Client: I have a nanobody design against Replication factor A protein 3.

The target sequence is: MSDHQTPRVNASYVSNFTGQNVRIAGKVLQIHGNSATIDAQGTVAIQLDAGTHIKTVGNVVEVIGKVNGDQSIKELFSSDFGPNVELSAIEAVVQATHTYRELFYDAKQ

The starting nanobody is: QVQLVESGGGSVQAGGSLRLSCAASGSTSNILKMGWYRQAPGKQRELVAAIDYRGSTVYADFVKGRFTISRDNAKNTVYLQMNSLKPEDTAVYYCKAISLVAPDSADVYIYWGQGTQVTVSS

Modelled complex:
């Protein structure tokens, strides 16, 4: 049994994780009502949370969410990295998020 | 393993101000986002405002610039400054936190505070 899970997926792997939480990053394609689609090497539908940070078409976002039976993802958390963020920079920010929390603890003073 | 304690609720006349506080304690290093929700009698709980680990904020449309969410990094505390209060803002206000189970996990814990009553009289 592995204690370390990094279920970072793209569109091709979402169906392998039905009923499970995944981490996925992609560019926002459209936002309509309480849903959005992102391009994560294929189109993935996101069922948006009321507090979603997925607000801007063209921006790169990361989503943590639960895979539904229809292969959409119910958002548990989202983060907006802006329009021109390199993938490696996104990965560095995700790693910093796991190691240090600038807004929720006093680690950077 | 995160505890959330709200404070700052109470009664105020319409047009007045209140500042809600939510102090987080315990295993706070993996908190991704904190926010405020409210629930009036007979209604569903609804988002008021949230702030994530990067400082990005979201507000419900009904806020219309009257409320401001912020945080104090030194105290692991988020605040909701509520100005120009209306009777329609009367509700129990709940703090919510979303935390990773572990630094490199897709699993999350969701924590709620006990709620603090805000009453706005005309």
């Amino acid at each position: 049994m592995s204690d370390h899970q990094t279920p970072r997926v793209n569109a091709s792997y979402v169906s392998n994780f039905t009923g499970q939480n995944v981490r996925i990053a992609g560019k926002v394609l459209q936002i309509h009502g309480n849903s959005a689609t992102i391009d994560a090497q294929g189109t993935v539908a996101i069922q948006l949370d009321a507090g979603t940070h997925i607000k801007t078409v063209g921006n790169v976002v990361e989503v943590i969410g639960k895979v539904n039976g229809d292969q959409s993802i119910k958002e548990l958390f989202s983060s907006d990295f802006g329009p021109n963020v390199e993938l490696s920079a996104i990965e560095a920010v995700v790693q910093a998020t796991h190691t240090y929390r600038e807004l929720f603890y006093d680690a950077k003073q | 393993q995160v505890q959330l304690v709200e404070s700052g609720g109470g009664s105020v006349q319409a047009g007045g101000s209140l500042r809600l506080s939510c102090a987080a304690s315990g295993s706070t290093s993996n908190i991704l986002k904190m926010g405020w929700y409210r629930q009036a009698p007979g209604k569903q709980r609804e988002l008021v405002a949230a702030i994530d680990y990067r400082g990005s904020t979201v507000y419900a449309d009904f806020v219309k610039g009257r409320f401001t969410i912020s945080r104090d990094n030194a105290k692991n505390t988020v605040y909701l400054q509520m100005n120009s209060l209306k009777p329609e803002d009367t509700a129990v206000y709940y703090c919510k936190a979303i935390s990773l189970v572990a630094p490199d996990s897709a699993d999350v814990y969701i924590y709620w505070g006990q709620g603090t009553q805000v009453t706005v009289s005309s």

How does it sit?

Consultant: Every structure and binding outcome here is computed, and none is measured. Numbering runs sequentially along each chain, without an antibody scheme. The binder's CDR2 lies across target His53 and the strand from Phe77 to Phe81, while CDR1 reaches target Gly51, Phe77 and Arg101. CDR3 meets target Arg8, Asn21 to Arg23, Leu76 and His98. The framework also touches target Ala50, Gly51, Phe104 and Tyr105. This design is our parent until a candidate improves on it.

Client: What about p.Thr28Ser + p.Arg54Tyr + p.Leu100Phe + p.Asp107Leu?

Consultant: In CDR2, Arg54 hydrogen-bonds to the backbone of target Asp80 and rests on Phe81. In CDR3, Asp107 bonds to target Asn21 and Leu100 brushes Arg23, Ile64, His98 and Arg101. CDR1's Thr28 grazes target Tyr105. Predicted affinity falls, and no reliable pose emerges. Losing the polar contacts may matter, but no single mutation can be blamed.

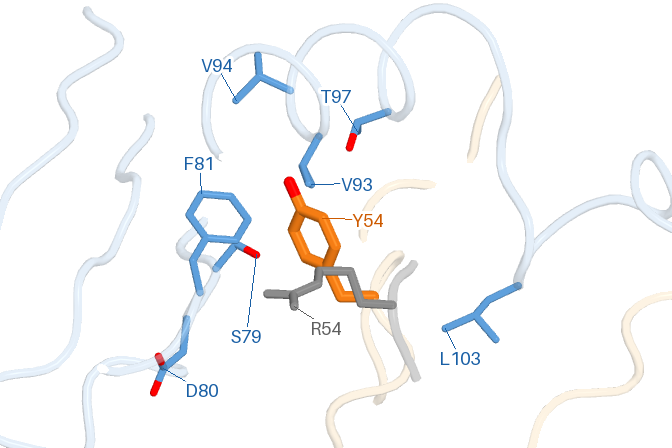
Binder p.Arg54Tyr, overlaid on the parent's pose near target Asp80 and Phe81, with the old side chain gray, the new one orange and target residues blue. Throughout, dashed lines are the polar contacts of just the one model drawn; some don't hold up in repeat predictions, and the text doesn't count them.

Client: And p.Asn30Lys + p.Tyr53Phe + p.Pro103Ile + p.Ser105Asp?

Consultant: The binder's Asn30 skims target His98 and Arg101, and its Tyr53 lies against target Phe77 and Thr97. Binder Pro103 meets target His98, while the backbone of Ser105 bonds to target Arg23. The combination is computed to be unfavorable. Its placement is uncertain, and the effects of charge and shape cannot be separated.

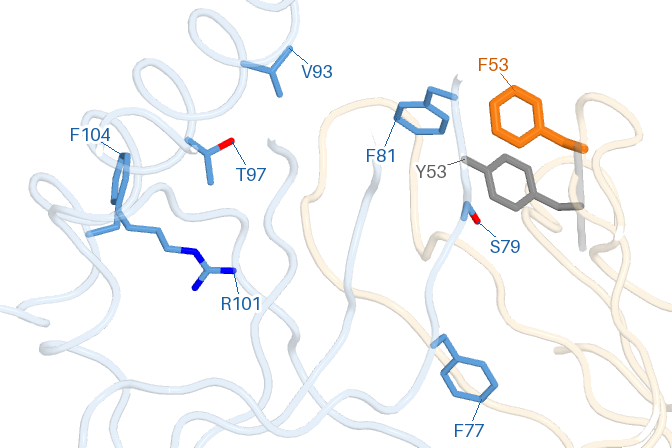
Binder p.Tyr53Phe near target Phe77, Thr97 and Arg101.

Client: What if p.Ser105Tyr comes alone, at that CDR3 backbone bond to target Arg23?

Consultant: Predicted affinity falls, with no dependable pose. Tyrosine keeps the same backbone atoms, but its ring may leave the loop too little room to present them.

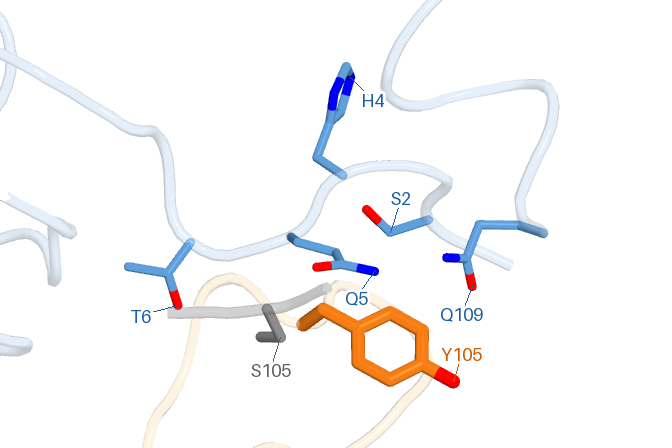
Binder p.Ser105Tyr near target His4, Gln5 and Thr6.

Client: How does p.Tyr53Leu fare, replacing the CDR2 ring against target Phe77 and Thr97?

Consultant: It is computed to be unfavorable, and the binder finds no clear position. Leucine is hydrophobic, but probably cannot reproduce tyrosine's flat surface and reach.

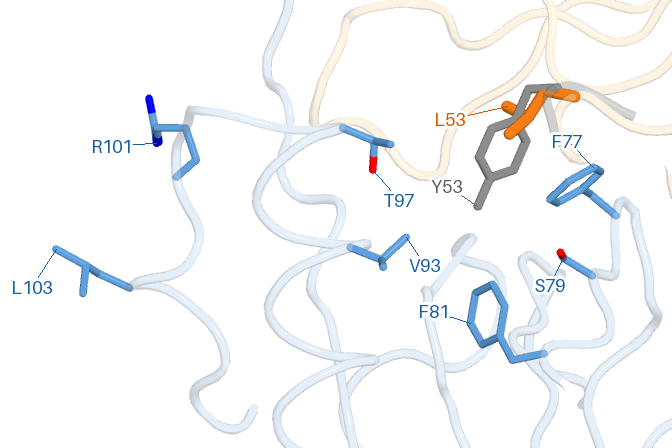
Binder p.Tyr53Leu near target Phe77, Phe81 and Thr97.

Client: In CDR1, the backbone of Ile31 bonds to target Arg101. What does p.Ile31Val do?

Consultant: Predicted affinity is about level, so the parent stays. Val31 makes no lasting contact, and the pose shifts. Binder Tyr53 leaves target Thr97, binder Pro103 leaves target His98, and binder Asp107 loses its bond to target Asn21. These losses do not explain the even result, though they suggest those contacts are dispensable in this pose.

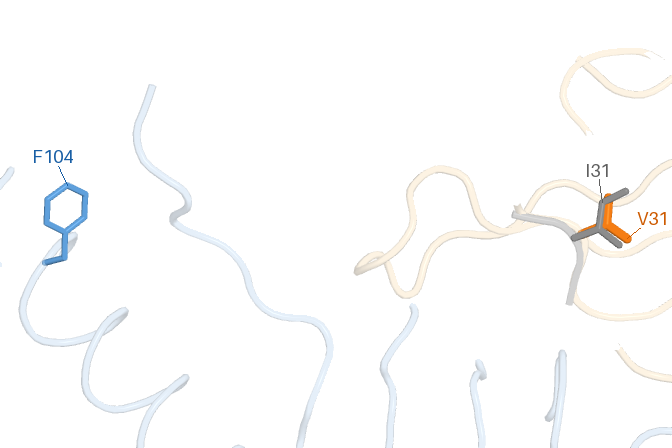
Binder p.Ile31Val beside target Phe104.

Client: CDR2's Asp52 sits against target His53. What about p.Asp52Asn?

Consultant: Predicted affinity rises, and this candidate becomes the parent. Asn52 still meets target His53, while the pose shifts and binder Tyr53 leaves target Thr97. The contacts offer no clear explanation. A neutral amide of similar size may be easier to bury than a carboxylate, and it can donate hydrogen bonds.

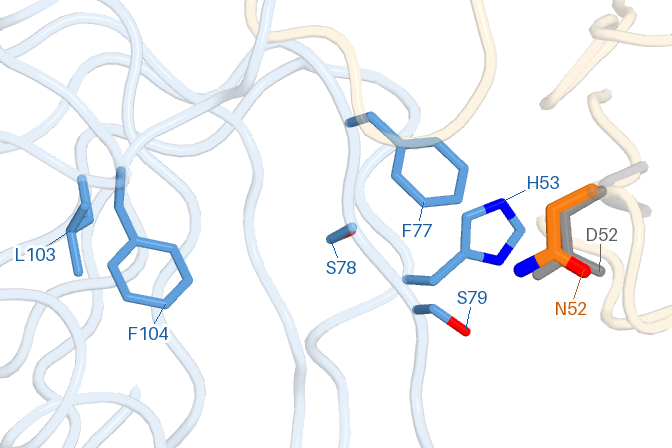
Binder p.Asp52Asn near target His53, Phe77 and Ser78.

Client: With Asn52 in place, how is p.Ser56Gly + p.Asp104Pro + p.Ser105His + p.Val108Ile?

Consultant: CDR2's Ser56 hydrogen-bonds to target His53. The CDR3 contacts are faint: Asp104 with target Thr6 and Arg23, Ser105 with those and His4, and Val108 with target Asn21, Ile64 and Leu76. The set is computed to be strongly unfavorable, without a trustworthy pose. Removing a hydroxyl and constraining the loop with proline are both plausible causes, but neither is isolated.

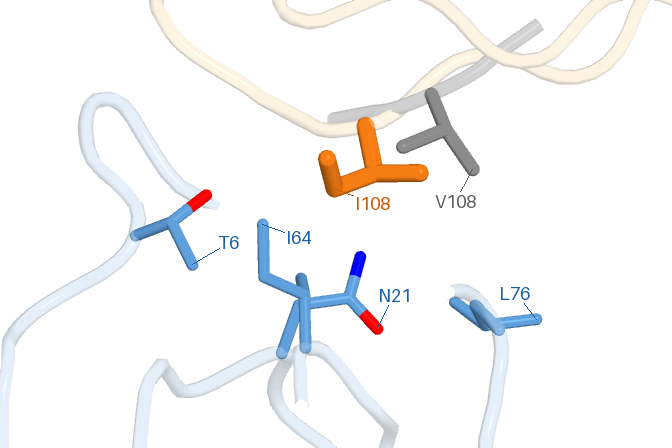
Binder p.Val108Ile near target Asn21, Ile64 and Leu76.

Client: Take p.Val58Thr, where the CDR2 valine rests on target Gly51 and His53.

Consultant: Predicted affinity falls steeply, and the pose is unresolved. Threonine is nearly valine's shape, with a hydroxyl replacing a methyl. In this parent, that hydroxyl may be buried without finding a partner.

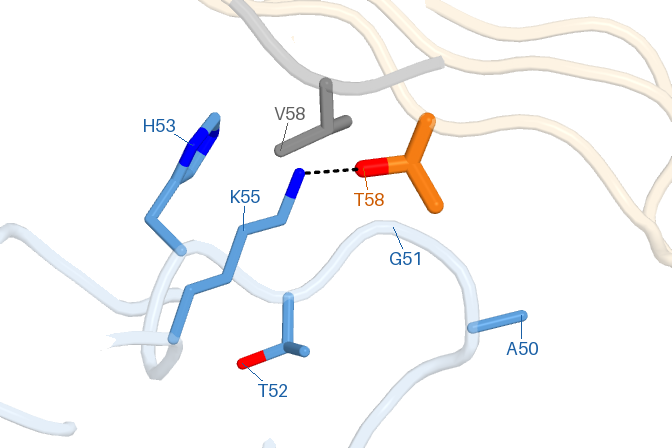
Binder p.Val58Thr near target Gly51, Thr52 and His53.

Client: CDR3's Val108 only grazes target Asn21, Ile64 and Leu76. What happens with p.Val108Gly?

Consultant: That is computed to be very unfavorable, with no settled pose. Such light contact hardly explains it. A branched side chain may steady the loop and cover the hydrophobic patch, and glycine would do neither.

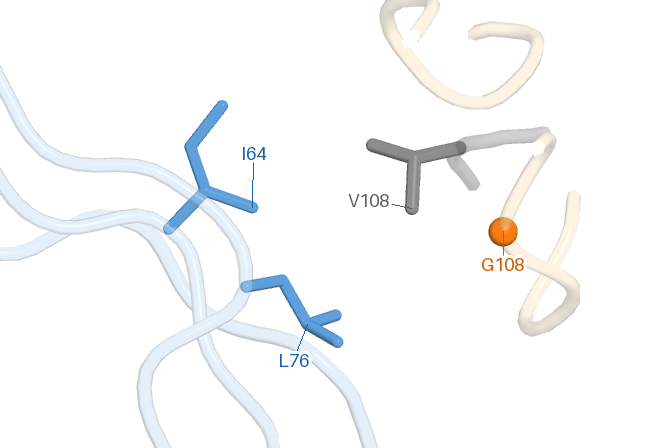
Binder p.Val108Gly, overlaid on the parent's pose beside target Ile64 and Leu76.

Client: And p.Ala106Gly? That CDR3 alanine lies on target Thr6, and its backbone bonds to Thr6 and Asn21.

Consultant: Predicted affinity falls sharply, and no convincing complex forms. Glycine could make the same backbone bonds, but it removes a packing methyl and probably leaves the loop too flexible.

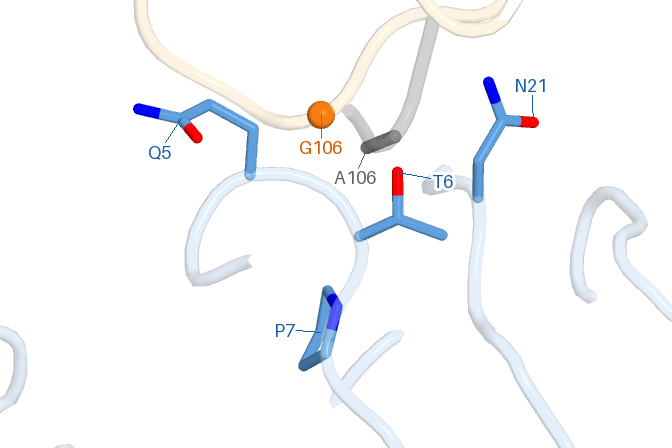
Binder p.Ala106Gly near target Thr6, Pro7 and Asn21.

Client: Its neighbor Asp107 now just brushes target His4, Thr6 and Asn21. How about p.Asp107Pro?

Consultant: The mutation is computed to be highly unfavorable, leaving the pose in doubt. Proline removes both the charge and the backbone NH, either of which might help shape CDR3.

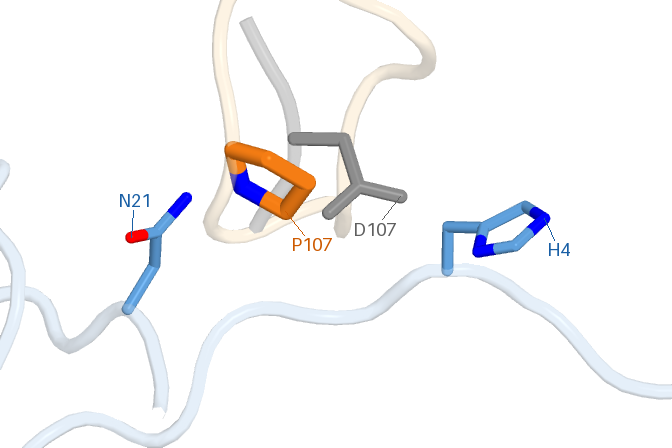
Binder p.Asp107Pro, overlaid on the parent's pose near target His4 and Asn21.

Client: Back in CDR2, Tyr53 still leans on target Phe77. What does p.Tyr53Thr give?

Consultant: A large fall in predicted affinity, with no reliable placement. Taken with the leucine result, this suggests that a smaller side chain cannot replace the contact between rings.

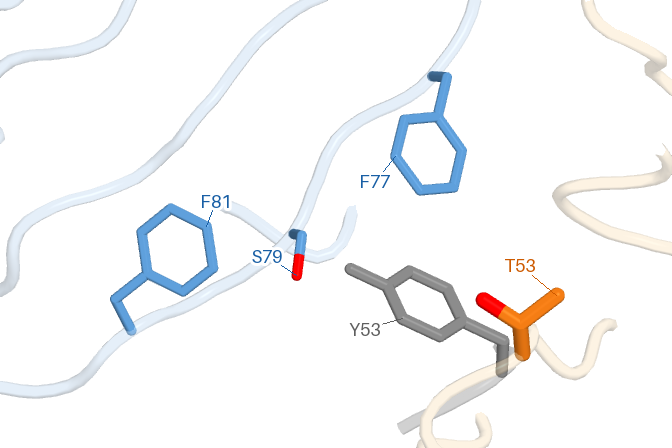
Binder p.Tyr53Thr near target Phe77, Ser79 and Phe81.

Client: What about p.Asp107Thr, at the position skimming target His4, Thr6 and Asn21?

Consultant: Predicted affinity again falls heavily, and the pose is uncertain. Threonine keeps the backbone NH, so proline's rigidity cannot be the whole story. Every replacement so far removes the carboxylate, which may matter more than its sparse contacts suggest.

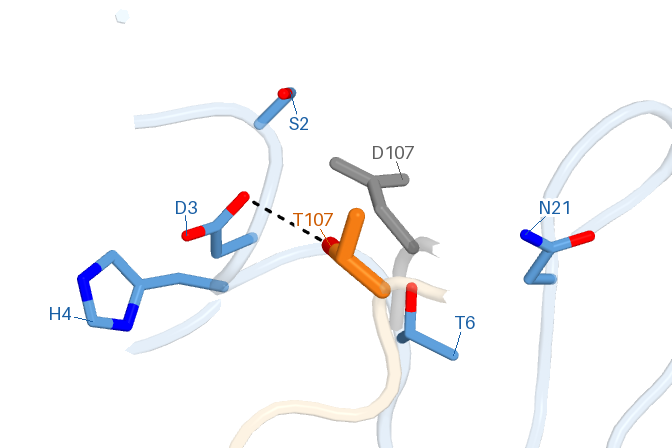
Binder p.Asp107Thr near target His4, Thr6 and Asn21.

Client: And p.Asn52Leu, where the CDR2 amide meets target His53?

Consultant: It is computed to be strongly unfavorable, with no credible pose. Leucine is neutral too, so shedding aspartate's charge is not enough. The position seems to prefer a compact polar group.

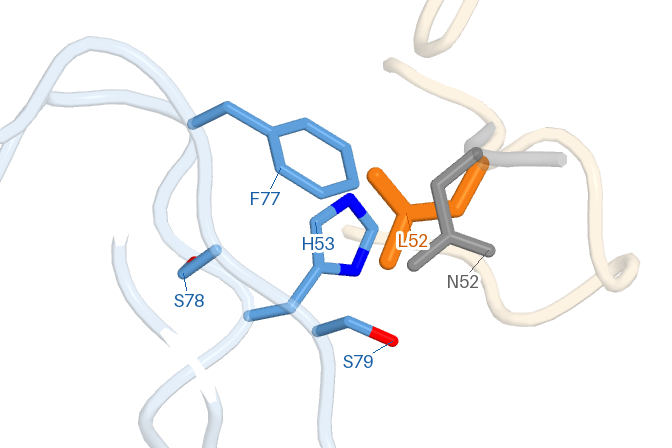
Binder p.Asn52Leu, overlaid on the parent's pose near target His53, Phe77 and Ser78.

Client: How does p.Ala106Phe do, at the CDR3 residue held against target Thr6 and bonded to Asn21?

Consultant: Predicted affinity falls a long way, and the binder has no clear seat. A ring probably crowds the backbone away from its partners. Since glycine also does poorly, the fit looks tuned to a methyl.

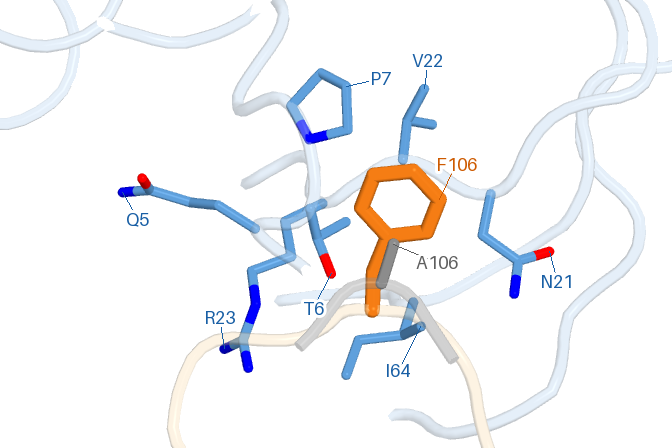
Binder p.Ala106Phe near target Thr6, Asn21 and Arg23.

Client: CDR2's Ser56 hydrogen-bonds to target His53. What about p.Ser56Asn?

Consultant: Predicted affinity rises sharply, making this the parent. Asn56 nestles against target His53 and Asp80 and bonds to the Asp80 backbone. Binder Asn52 gains a bond to the backbone of target Ser78, binder Arg54 meets target Ser79, and binder Ala106 reaches target Pro7. Framework Leu47 loses target Ala50. The longer amide probably bridges the target's loop and strand, helping CDR2 settle along exposed backbone groups.

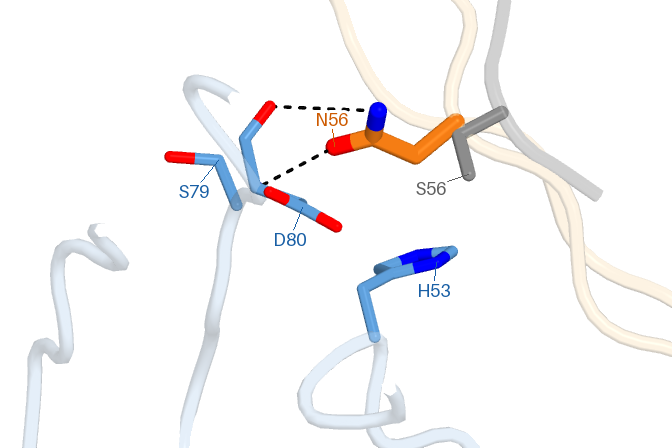
Binder p.Ser56Asn near target His53, Ser79 and Asp80.

Client: Keeping Asn52 and Asn56, what of p.Arg54Asn? The arginine covers target Ser79 and Phe81 and bonds to the Asp80 backbone.

Consultant: This is computed to be very unfavorable. Asn54 only grazes those residues. Binder Lys33 also loses target His53, and binder Pro103 loses its backbone bond to target Arg23. Binder Asn52 gains a bond to target Ser79, and binder Asp104 a salt bridge to target Arg8, but these do not compensate. Arginine's length probably lets it pack and hydrogen-bond at once.

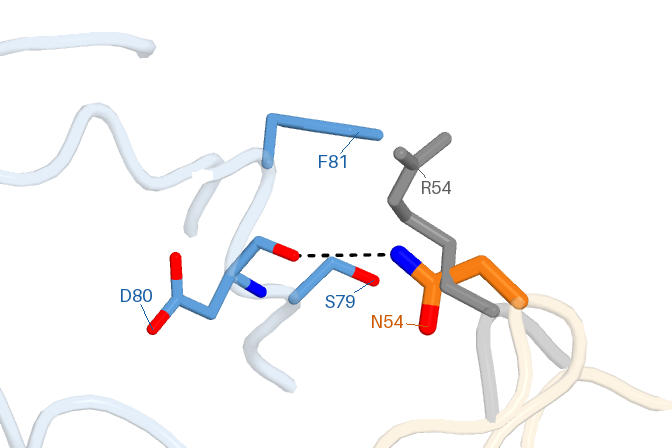
Binder p.Arg54Asn near target Ser79, Asp80 and Phe81.

Client: Consider p.Tyr53Lys + p.Arg54His + p.Thr57Pro + p.Ala106Val.

Consultant: Binder Tyr53 lies on target Phe77, binder Arg54 holds target Ser79 to Phe81, and binder Thr57 brushes target His53. Binder Ala106 fits against target Pro7 and Asn21 to Arg23, with a backbone bond to Asn21. Predicted affinity falls steeply, and no firm pose remains. Positions 53, 54 and 106 are each sensitive alone, so several mutations may contribute.

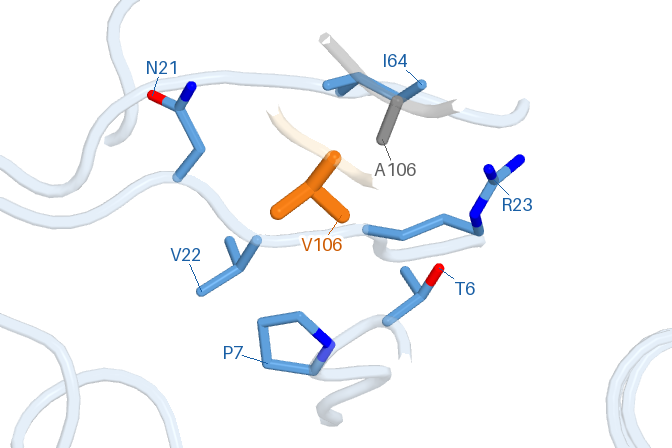
Binder p.Ala106Val near target Pro7, Asn21 and Arg23.

Client: And p.Lys33Gln + p.Val58Thr + p.Ile98Lys + p.Val108Ile?

Consultant: CDR1's Lys33 bonds to the backbone of target Gly51 and meets His53 and Phe77. Binder Val58 rests on target Gly51 and His53. In CDR3, Ile98 skims target Leu76, and Val108 skims target Asn21, Ile64 and Leu76. The set is computed to be favorable and becomes the parent.

Binder Gln33 keeps the Gly51 bond and Phe77 contact and adds a bond to target His53. Binder Thr58 lies against target Gly51 and Lys55, bonding to His53 and the Thr52 backbone. Binder Lys98 forms a salt bridge with target Asp49 and bonds to the Leu76 backbone, while binder Ile108 packs against target Ile64 and Leu76. Binder Leu47 settles on target Ala50 and Gly51, and binder Ala106 trades target Pro7 and Arg23 for a backbone bond to Thr6.

No mutation earns the credit alone. Notably, p.Val58Thr is unfavorable by itself in an earlier parent. Here, Asn56 or the accompanying mutations may position its hydroxyl where it finds partners.

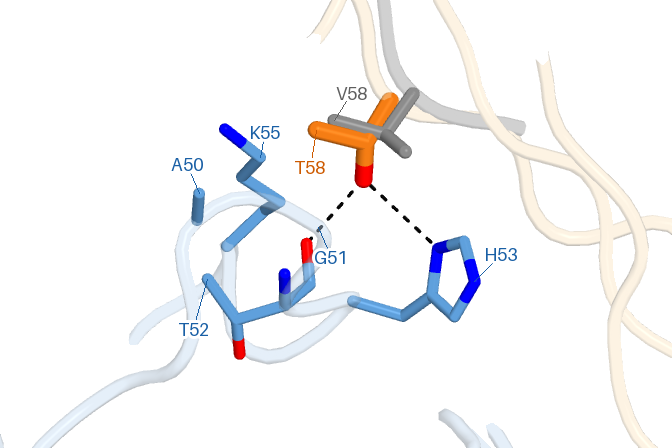
Binder p.Val58Thr near target Gly51, Thr52, His53 and Lys55.

Client: Which design is best overall?

Consultant: That last candidate, carrying p.Lys33Gln + p.Asp52Asn + p.Ser56Asn + p.Val58Thr + p.Ile98Lys + p.Val108Ile. Its predicted affinity is far above the starting design's, and its interface is modelled with confidence.

Its sequence is: QVQLVESGGGSVQAGGSLRLSCAASGSTSNILQMGWYRQAPGKQRELVAAINYRGNTTYADFVKGRFTISRDNAKNTVYLQMNSLKPEDTAVYYCKAKSLVAPDSADIYIYWGQGTQVTVSS

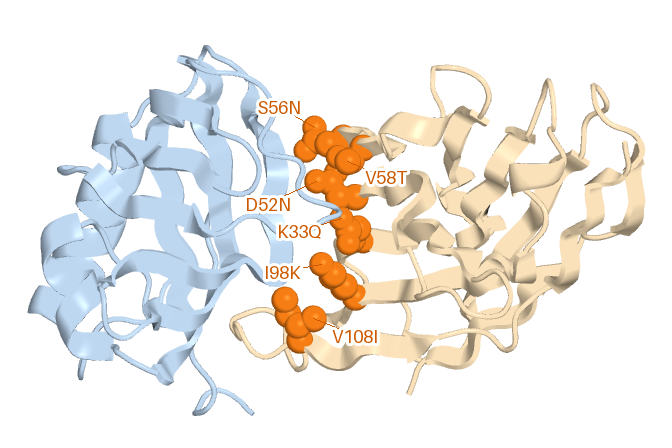
The whole final complex, with the target pale blue, the binder pale orange and side chains that differ from the start as orange spheres.

Client: So what does this target want from a binder?

Consultant: The predictions favor neutral amides at binder positions 52 and 56, against target His53 and the backbone of Ser78 and Asp80. These have the clearest support, since each improves the design alone. Between them, the predictions favor keeping Tyr53's ring on target Phe77 and Arg54's long side chain reaching target Asp80 and Phe81.

In CDR3, they favor small residues at 105 and 106, whose backbone bonds to target Thr6, Asn21 and Arg23, along with aspartate at 107. Supported only as a group are binder Gln33 and Thr58 as polar partners for the target's Gly51 to His53 loop, binder Lys98 opposite target Asp49, and binder Ile108 over target Ile64 and Leu76.

They argue against leucine at 52, shortening 53 or 54, bulky rings at 105 or 106, glycine at 106 or 108, replacing Asp107, and introducing Thr58 without the surroundings that appear to support it.